The target is a ParB/Sulfiredoxin domain-containing protein from a Gammaproteobacteria bacterium.

Target sequence: MSSKLKLDAKFEPCPPEAGDELFPNGIFEFNISRLVAFIHTHPERFPLELLELTDIPNYGDAALDEAAIGSADSSRPILLAEIAPGRYNVIDGHHRIAKARREGISTLTCHRLRCPEHVPFLTSATAYEKYVEYWNTKVDAAGPDSGVAPRLAR

Starting minibinder: RVRLKASESLAAKLRDYAEIAQEEYGRGFPVQFRNPNGEEFDVEIRLVDGDLELESDDDDADVDALDDDFEIDFAPDPRRR

Predicted complex (target, then binder):
């Protein structure tokens, strides 16, 4: 059962630093480098899980770099983030998934980030505010009686 | 490739998102719509000369207009590096 987010007026976005890897999901951008570092310092919170590749959408390879597919490091776990209640998207590992599929591999390892574990790694305060609204709208849509959506904090 | 229309209320919401994407990334963004029957299709959303444009590559989509009955899921953006 997913809970609504409360807008944190003191939210500090996770801005990119030189060399950071970033990933956009829709209008939301995540700092992957900082997220991976956080997972590594909290291993008990983020155990490795098995990911069946048939459980994730085939995003296709057209936008992917062929050389990066060939050199992808299968030992690096995939990152899944709960973008909407119960709906996980791949936010890191698209090249590794493509490589695994070409090689006939059916499972990889992953870390699963349940909301709000991924939220601190958003790179924009404006996008954060829209994410809170988006998430809460999805929680209301999943519930039996939502009546009225909460007002957005500015 | 099929150009879609959105209801007035949905278009206002999508415009807010499109303005953020333009400001933050200088481009449009992908979403996935889900109709009440559970069918999903991908839409690219962008501002073109200040006008909201919604395009789908899926000719099999059984819609030419979107309304508040469609659910929006934000999709991974395939243009990342």

All structures here are computed, and each effect comes from comparing predicted interfaces rather than from an experiment.

## Round 1: Phe74 and Asp77

Q: What do F74T, in the binder's fourth strand, and D77Y, in the following loop, do together?

A: They are predicted to weaken binding sharply. Phe74 lies against target Gly26, Ile27, Phe28 and Tyr134 and makes backbone hydrogen bonds to Asn25 and Asn89, whereas threonine only grazes this patch. Tyr77 loses the aspartate's backbone bond to target Pro24. Removing the aromatic ring probably matters, but the swaps cannot be judged separately.

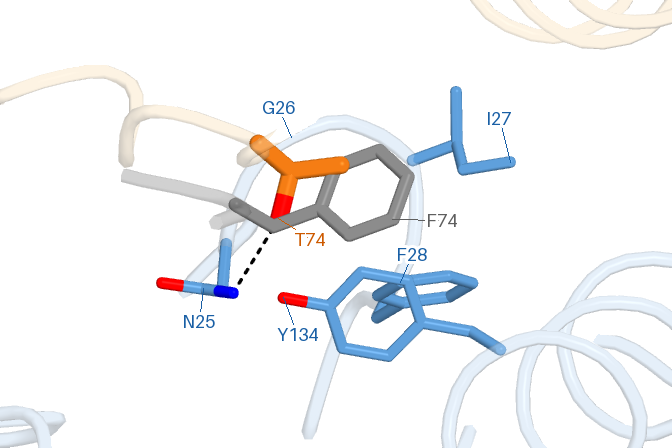
F74T beside target Asn25, Gly26, Ile27, Phe28 and Tyr134, with the old side chain gray, the new one orange and the target blue. These views use one predicted model apiece and draw its polar contacts as dashes; the text goes by what most predictions agree on, which may be fewer bonds.

## Round 2: Ala21 and Arg34

Q: How does the binder take A21G in its first helix with R34Y in its first strand?

A: Predicted binding is about the same, so neither is kept. Alanine and glycine both just brush target Ile27. Tyr34 removes a positive charge near target Arg87 and Lys138 but finds no lasting partner. Contacts lost with target Tyr134 and His94 may offset any relief.

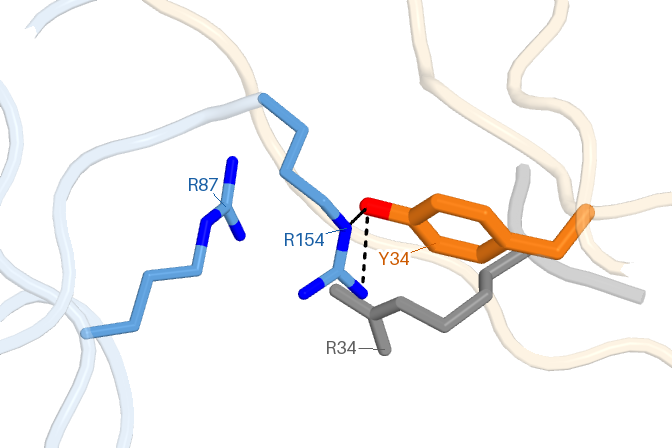
R34Y with target Arg87 and Arg154.

## Round 3: Gln32

Q: What comes of Q32N in the first strand?

A: It is expected to hurt. Gln32 hydrogen-bonds to target Arg87, and asparagine does not. Being one carbon shorter, it probably cannot reach.

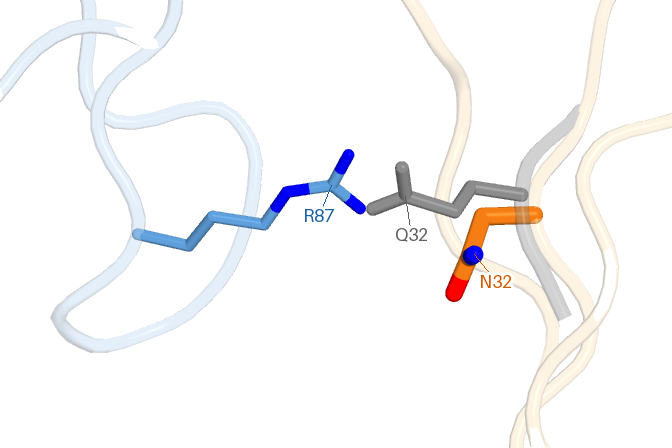
Q32N with target Arg87.

## Round 4: Leu54

Q: Does L54I, in the third strand, make a difference?

A: The predicted effect is positive, and Ile54 enters the working design. Neither residue has a persistent target contact, so the interface offers no explanation. Isoleucine's branched side chain favors strands and may steady the fold.

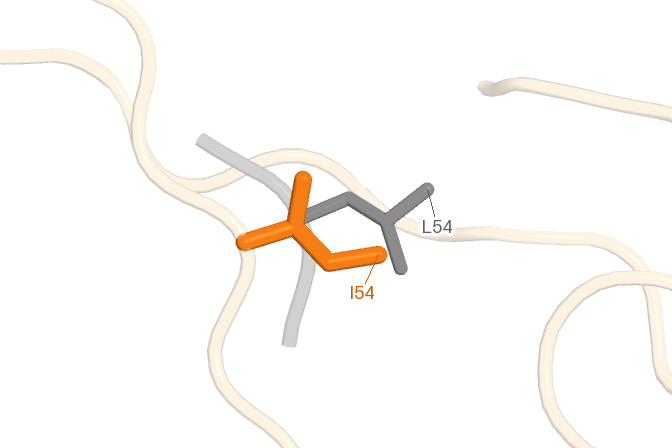
L54I, with no target residue close enough to draw.

## Round 5: Asp42

Q: What about D42T in the second strand?

A: This design is less likely to bind, by the model. Asp42 forms a salt bridge with target Arg154, while neutral threonine makes no stable contact. The missing charge is the likely cause.

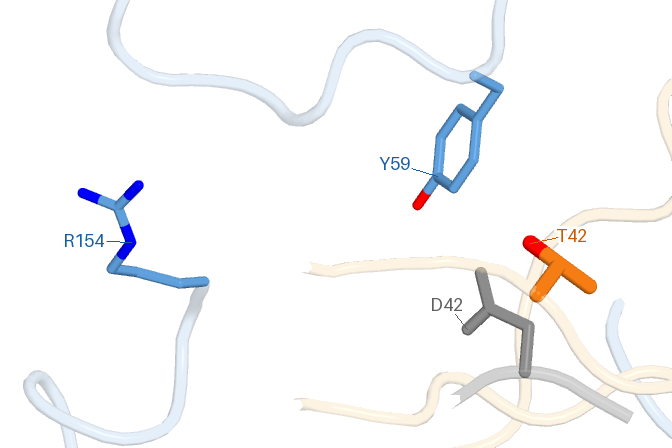
D42T with target Tyr59 and Arg154.

## Round 6: Arg79

Q: How does R79S fare in the binder's C-terminal loop?

A: It is predicted to impair binding severely. Arg79 rests against target Ala63, which serine scarcely reaches. Arginine's long chain may help seat the tail, though this modest contact hardly explains so large an effect.

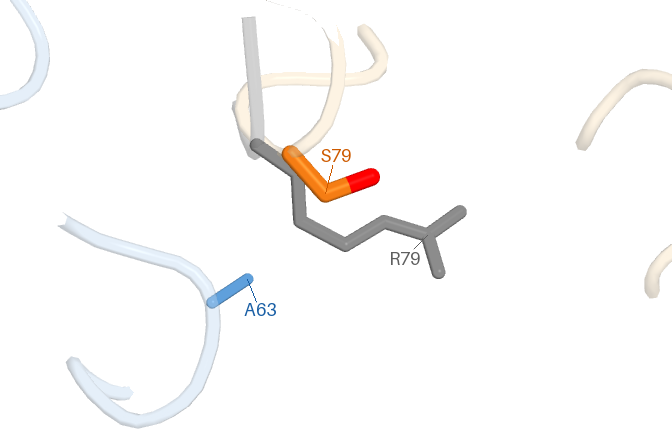
R79S with target Ala63.

## Round 7: Glu24

Q: What happens with E24Y in the first helix?

A: The predicted effect is strongly negative. Tyrosine keeps glutamate's hydrogen bond and packing with target Ser124, but elsewhere binder Phe29, Pro78 and Arg79 lose hold of target Gly26, His94 and Ala63, respectively. Despite some new packing nearby, the rigid ring may shift how the binder sits.

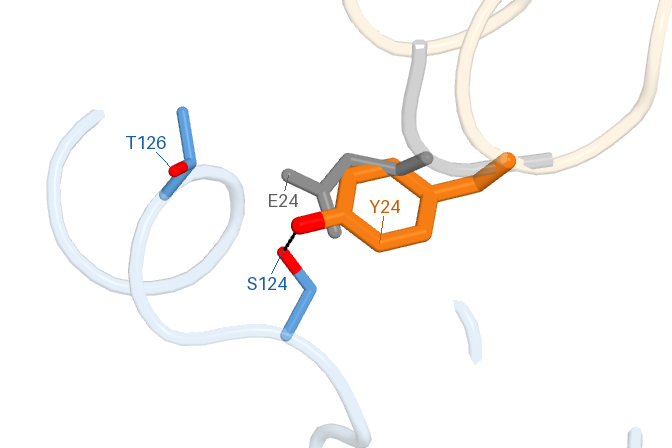
E24Y with target Ser124 and Thr126.

## Round 8: Phe29

Q: What is the effect of F29I in the first strand?

A: The binder becomes far less likely to bind, by the model. Both residues lie against target Gly26 and Ile27, so the contacts leave the drop unexplained. A flat ring may cover this surface better than a branched chain.

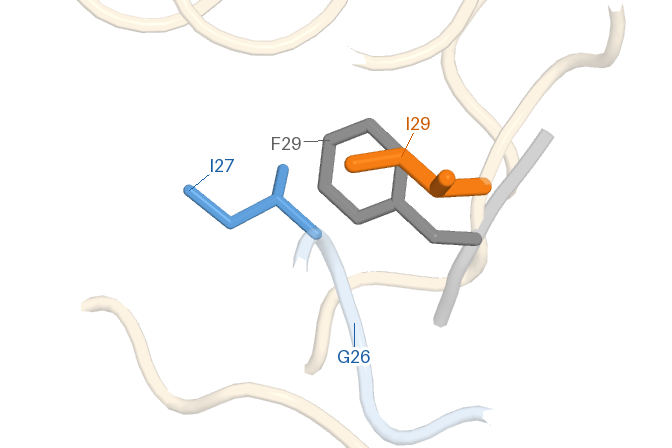
F29I with target Gly26 and Ile27.

## Round 9: Arg27

Q: How does R27L play out in the loop after the first helix?

A: The swap is predicted to weaken binding. Binder Arg27 forms a salt bridge with target Glu29. Leucine has no charge to offer and finds no replacement contact, which probably accounts for the loss.

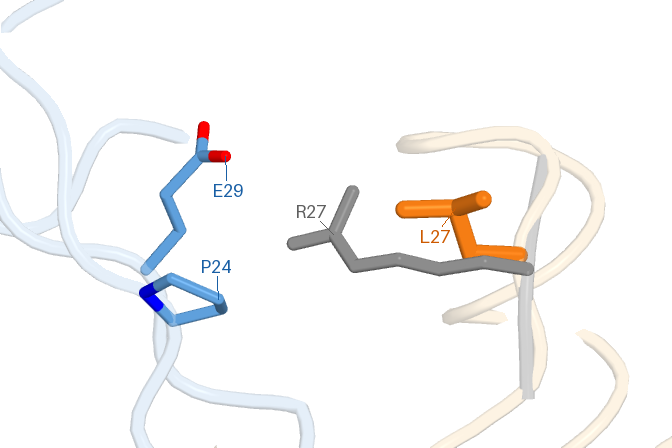
R27L with target Pro24 and Glu29.

## Round 10: Arg81

Q: What does R81K do at the binder's C-terminus?

A: It is expected to hurt, even though the charge is preserved. Arginine leans on target His95, whereas lysine turns to Leu22. The salt bridge from binder Glu71 to target Lys138 also disappears, so the cost may arise away from the swap itself.

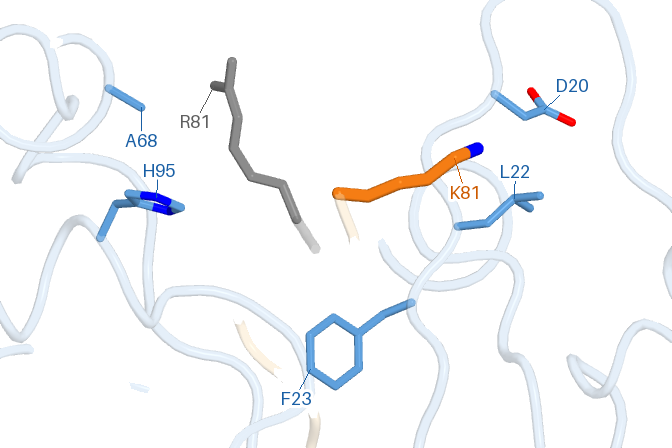
R81K with target Leu22, Phe23 and His95 among its neighbors.

## Round 11: Ala75

Q: And A75I, just past the fourth strand?

A: This swap is predicted to strengthen binding and joins the working design. Both residues make the same backbone hydrogen bond with target Gly26, and no new contact explains the gain. Isoleucine may favor the extended shape that presents this bond.

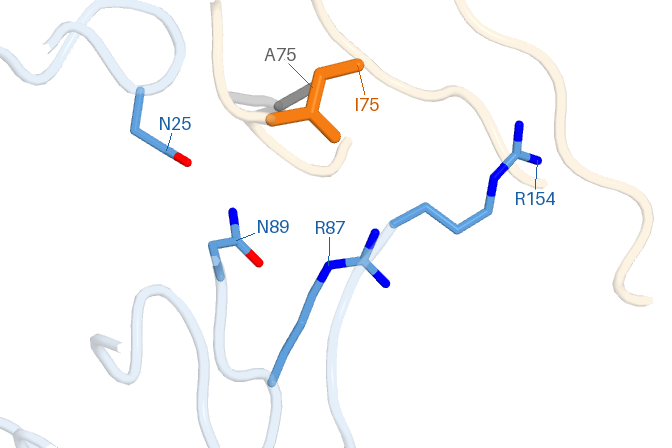
A75I with target Asn25, Arg87, Asn89 and Arg154.

## Round 12: Pro30 and Asp59

Q: What follows from pairing P30L in the first strand with D59E in a loop?

A: The pair is predicted to improve binding, and both are carried forward. Position 30 still only skims target Gly26, and position 59 remains without a regular partner. The gains come elsewhere: binder Phe74 makes a backbone bond to target Tyr134, Ile75 meets Arg154, and Pro76 meets Asn25. Removing proline may relax the strand, but neither swap is tested alone.

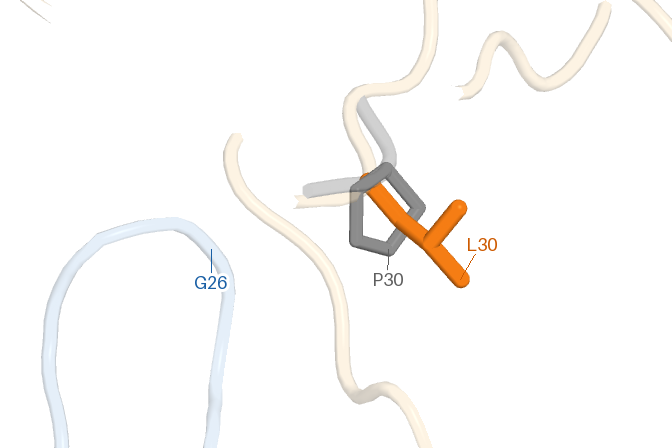
P30L with target Gly26.

## Round 13: Asp42 again

Q: What does D42W do in the second strand?

A: The predicted effect is negative. Tryptophan gives up the salt bridge with target Arg154 and makes no lasting contact of its own. Binder Gln32, Phe74 and Ile75 also lose interactions. With small and large neutral residues both falling short, the negative charge seems to be what counts.

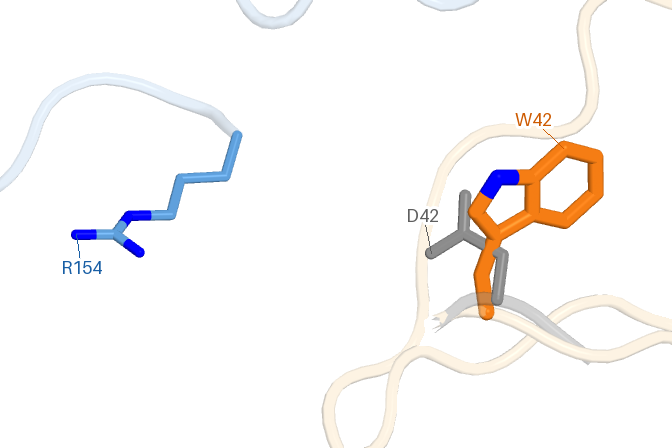
D42W with target Arg154.

## Round 14: Glu24 again

Q: How does the first helix respond to E24M?

A: Predicted binding hardly moves, and Glu24 stays. Methionine trades the hydrogen bond with target Ser124 for nonpolar contact with Ile27, while neighboring contacts reshuffle. That bond therefore looks dispensable, and a flexible chain may fit where tyrosine's ring does not.

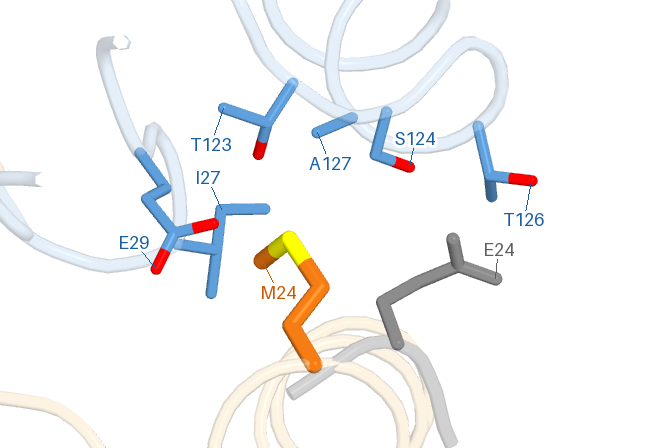
E24M with target Ile27, Ser124 and Thr126 among its neighbors.

## Round 15: Arg81 again

Q: What results from R81A at the end of the tail?

A: The model sees essentially no change, so the working design keeps arginine. Alanine settles against target Phe23 instead of His95. Neither length nor charge appears necessary here, which suggests lysine's penalty is not simply the loss of His95.

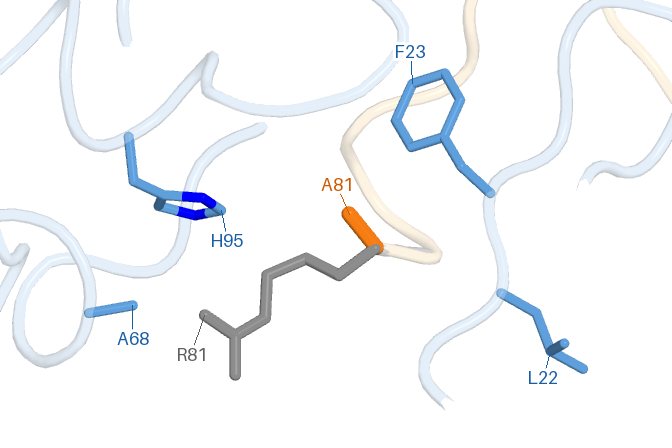
R81A with target Leu22, Phe23, Ala68 and His95.

## Round 16: Tyr25

Q: Does Y25L, in the first helix, change anything?

A: The predicted effect is neutral, and the swap is set aside. Tyr25 hydrogen-bonds to the backbone of target Ile27 and sits against Ile27, Glu29 and Ser124. Leucine retains only the Glu29 contact, and binder Arg27 loses its salt bridge. The contacts do not explain why this costs so little.

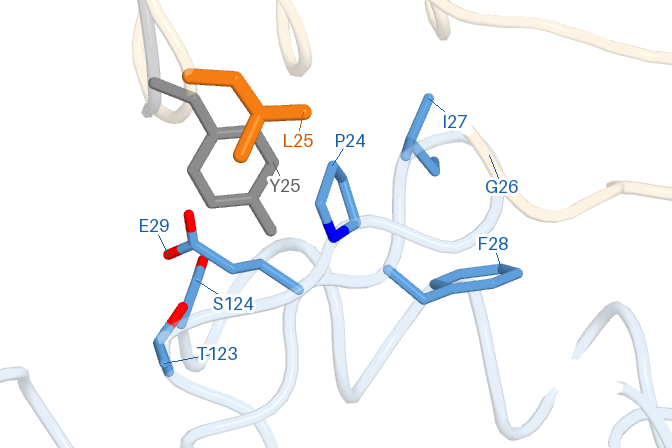
Y25L with target Ile27, Glu29 and Ser124 among its neighbors.

## Round 17: Gln32 again

Q: What does Q32E bring to the first strand?

A: It is expected neither to help nor to hurt, so Gln32 remains. Glutamate replaces the hydrogen bond to target Arg87 with salt bridges to Arg87 and Arg154. It is as long as glutamine, so alongside the asparagine result, reach appears to matter more than charge.

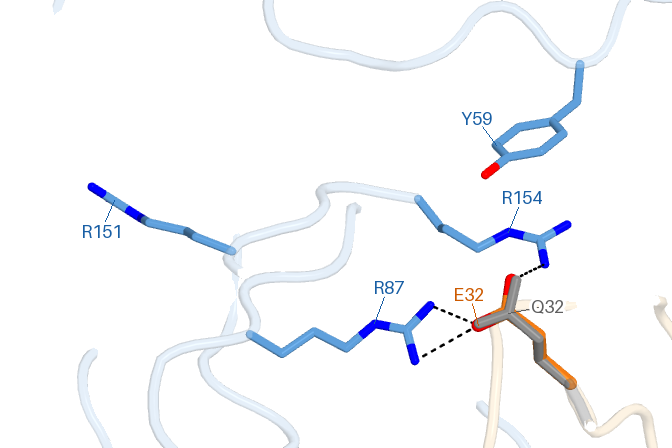
Q32E with target Tyr59, Arg87, Arg151 and Arg154.

## What the predictions favor

The best design carries P30L, L54I, D59E and A75I. By the model, it is far more likely to bind than the starting design, and its interface is predicted with confidence.

Final sequence: RVRLKASESLAAKLRDYAEIAQEEYGRGFLVQFRNPNGEEFDVEIRLVDGDLEIESDDEDADVDALDDDFEIDFIPDPRRR

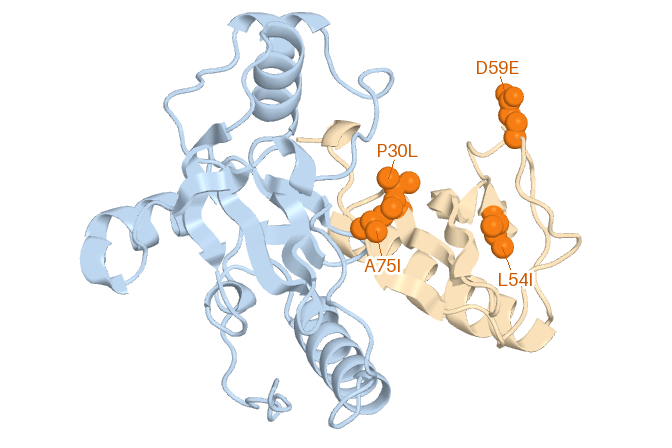
The final complex, with the target pale blue, the binder pale orange and the side chains that differ from the start as orange spheres.

The modelled interface centers on target residues 24 to 29. Binder Phe74, Ile75 and Asp77 make backbone hydrogen bonds there, while Phe29 and Phe74 cover target Gly26 and Ile27. The predictions favor an aromatic ring at binder position 29 and probably at 74, although 74 was only changed in a pair.

Around this center, they favor an acid at binder position 42 for target Arg154, arginine at 27 near target Glu29, a polar side chain at 32 long enough to reach target Arg87, and arginine's length at 79 beside target Ala63. Binder Asp73, never varied, also pairs with target Arg87 and Lys138.

The predicted gains come from residues with little direct side-chain contact: isoleucine at 54 and 75, and Leu30 together with Glu59. These may work by shaping the binder. Met24, Leu25, Glu32 and Ala81 are tolerated without predicted benefit. The model argues against tyrosine at 24, lysine at 81, neutral residues at 42, and smaller side chains at 27, 29, 32 and 79.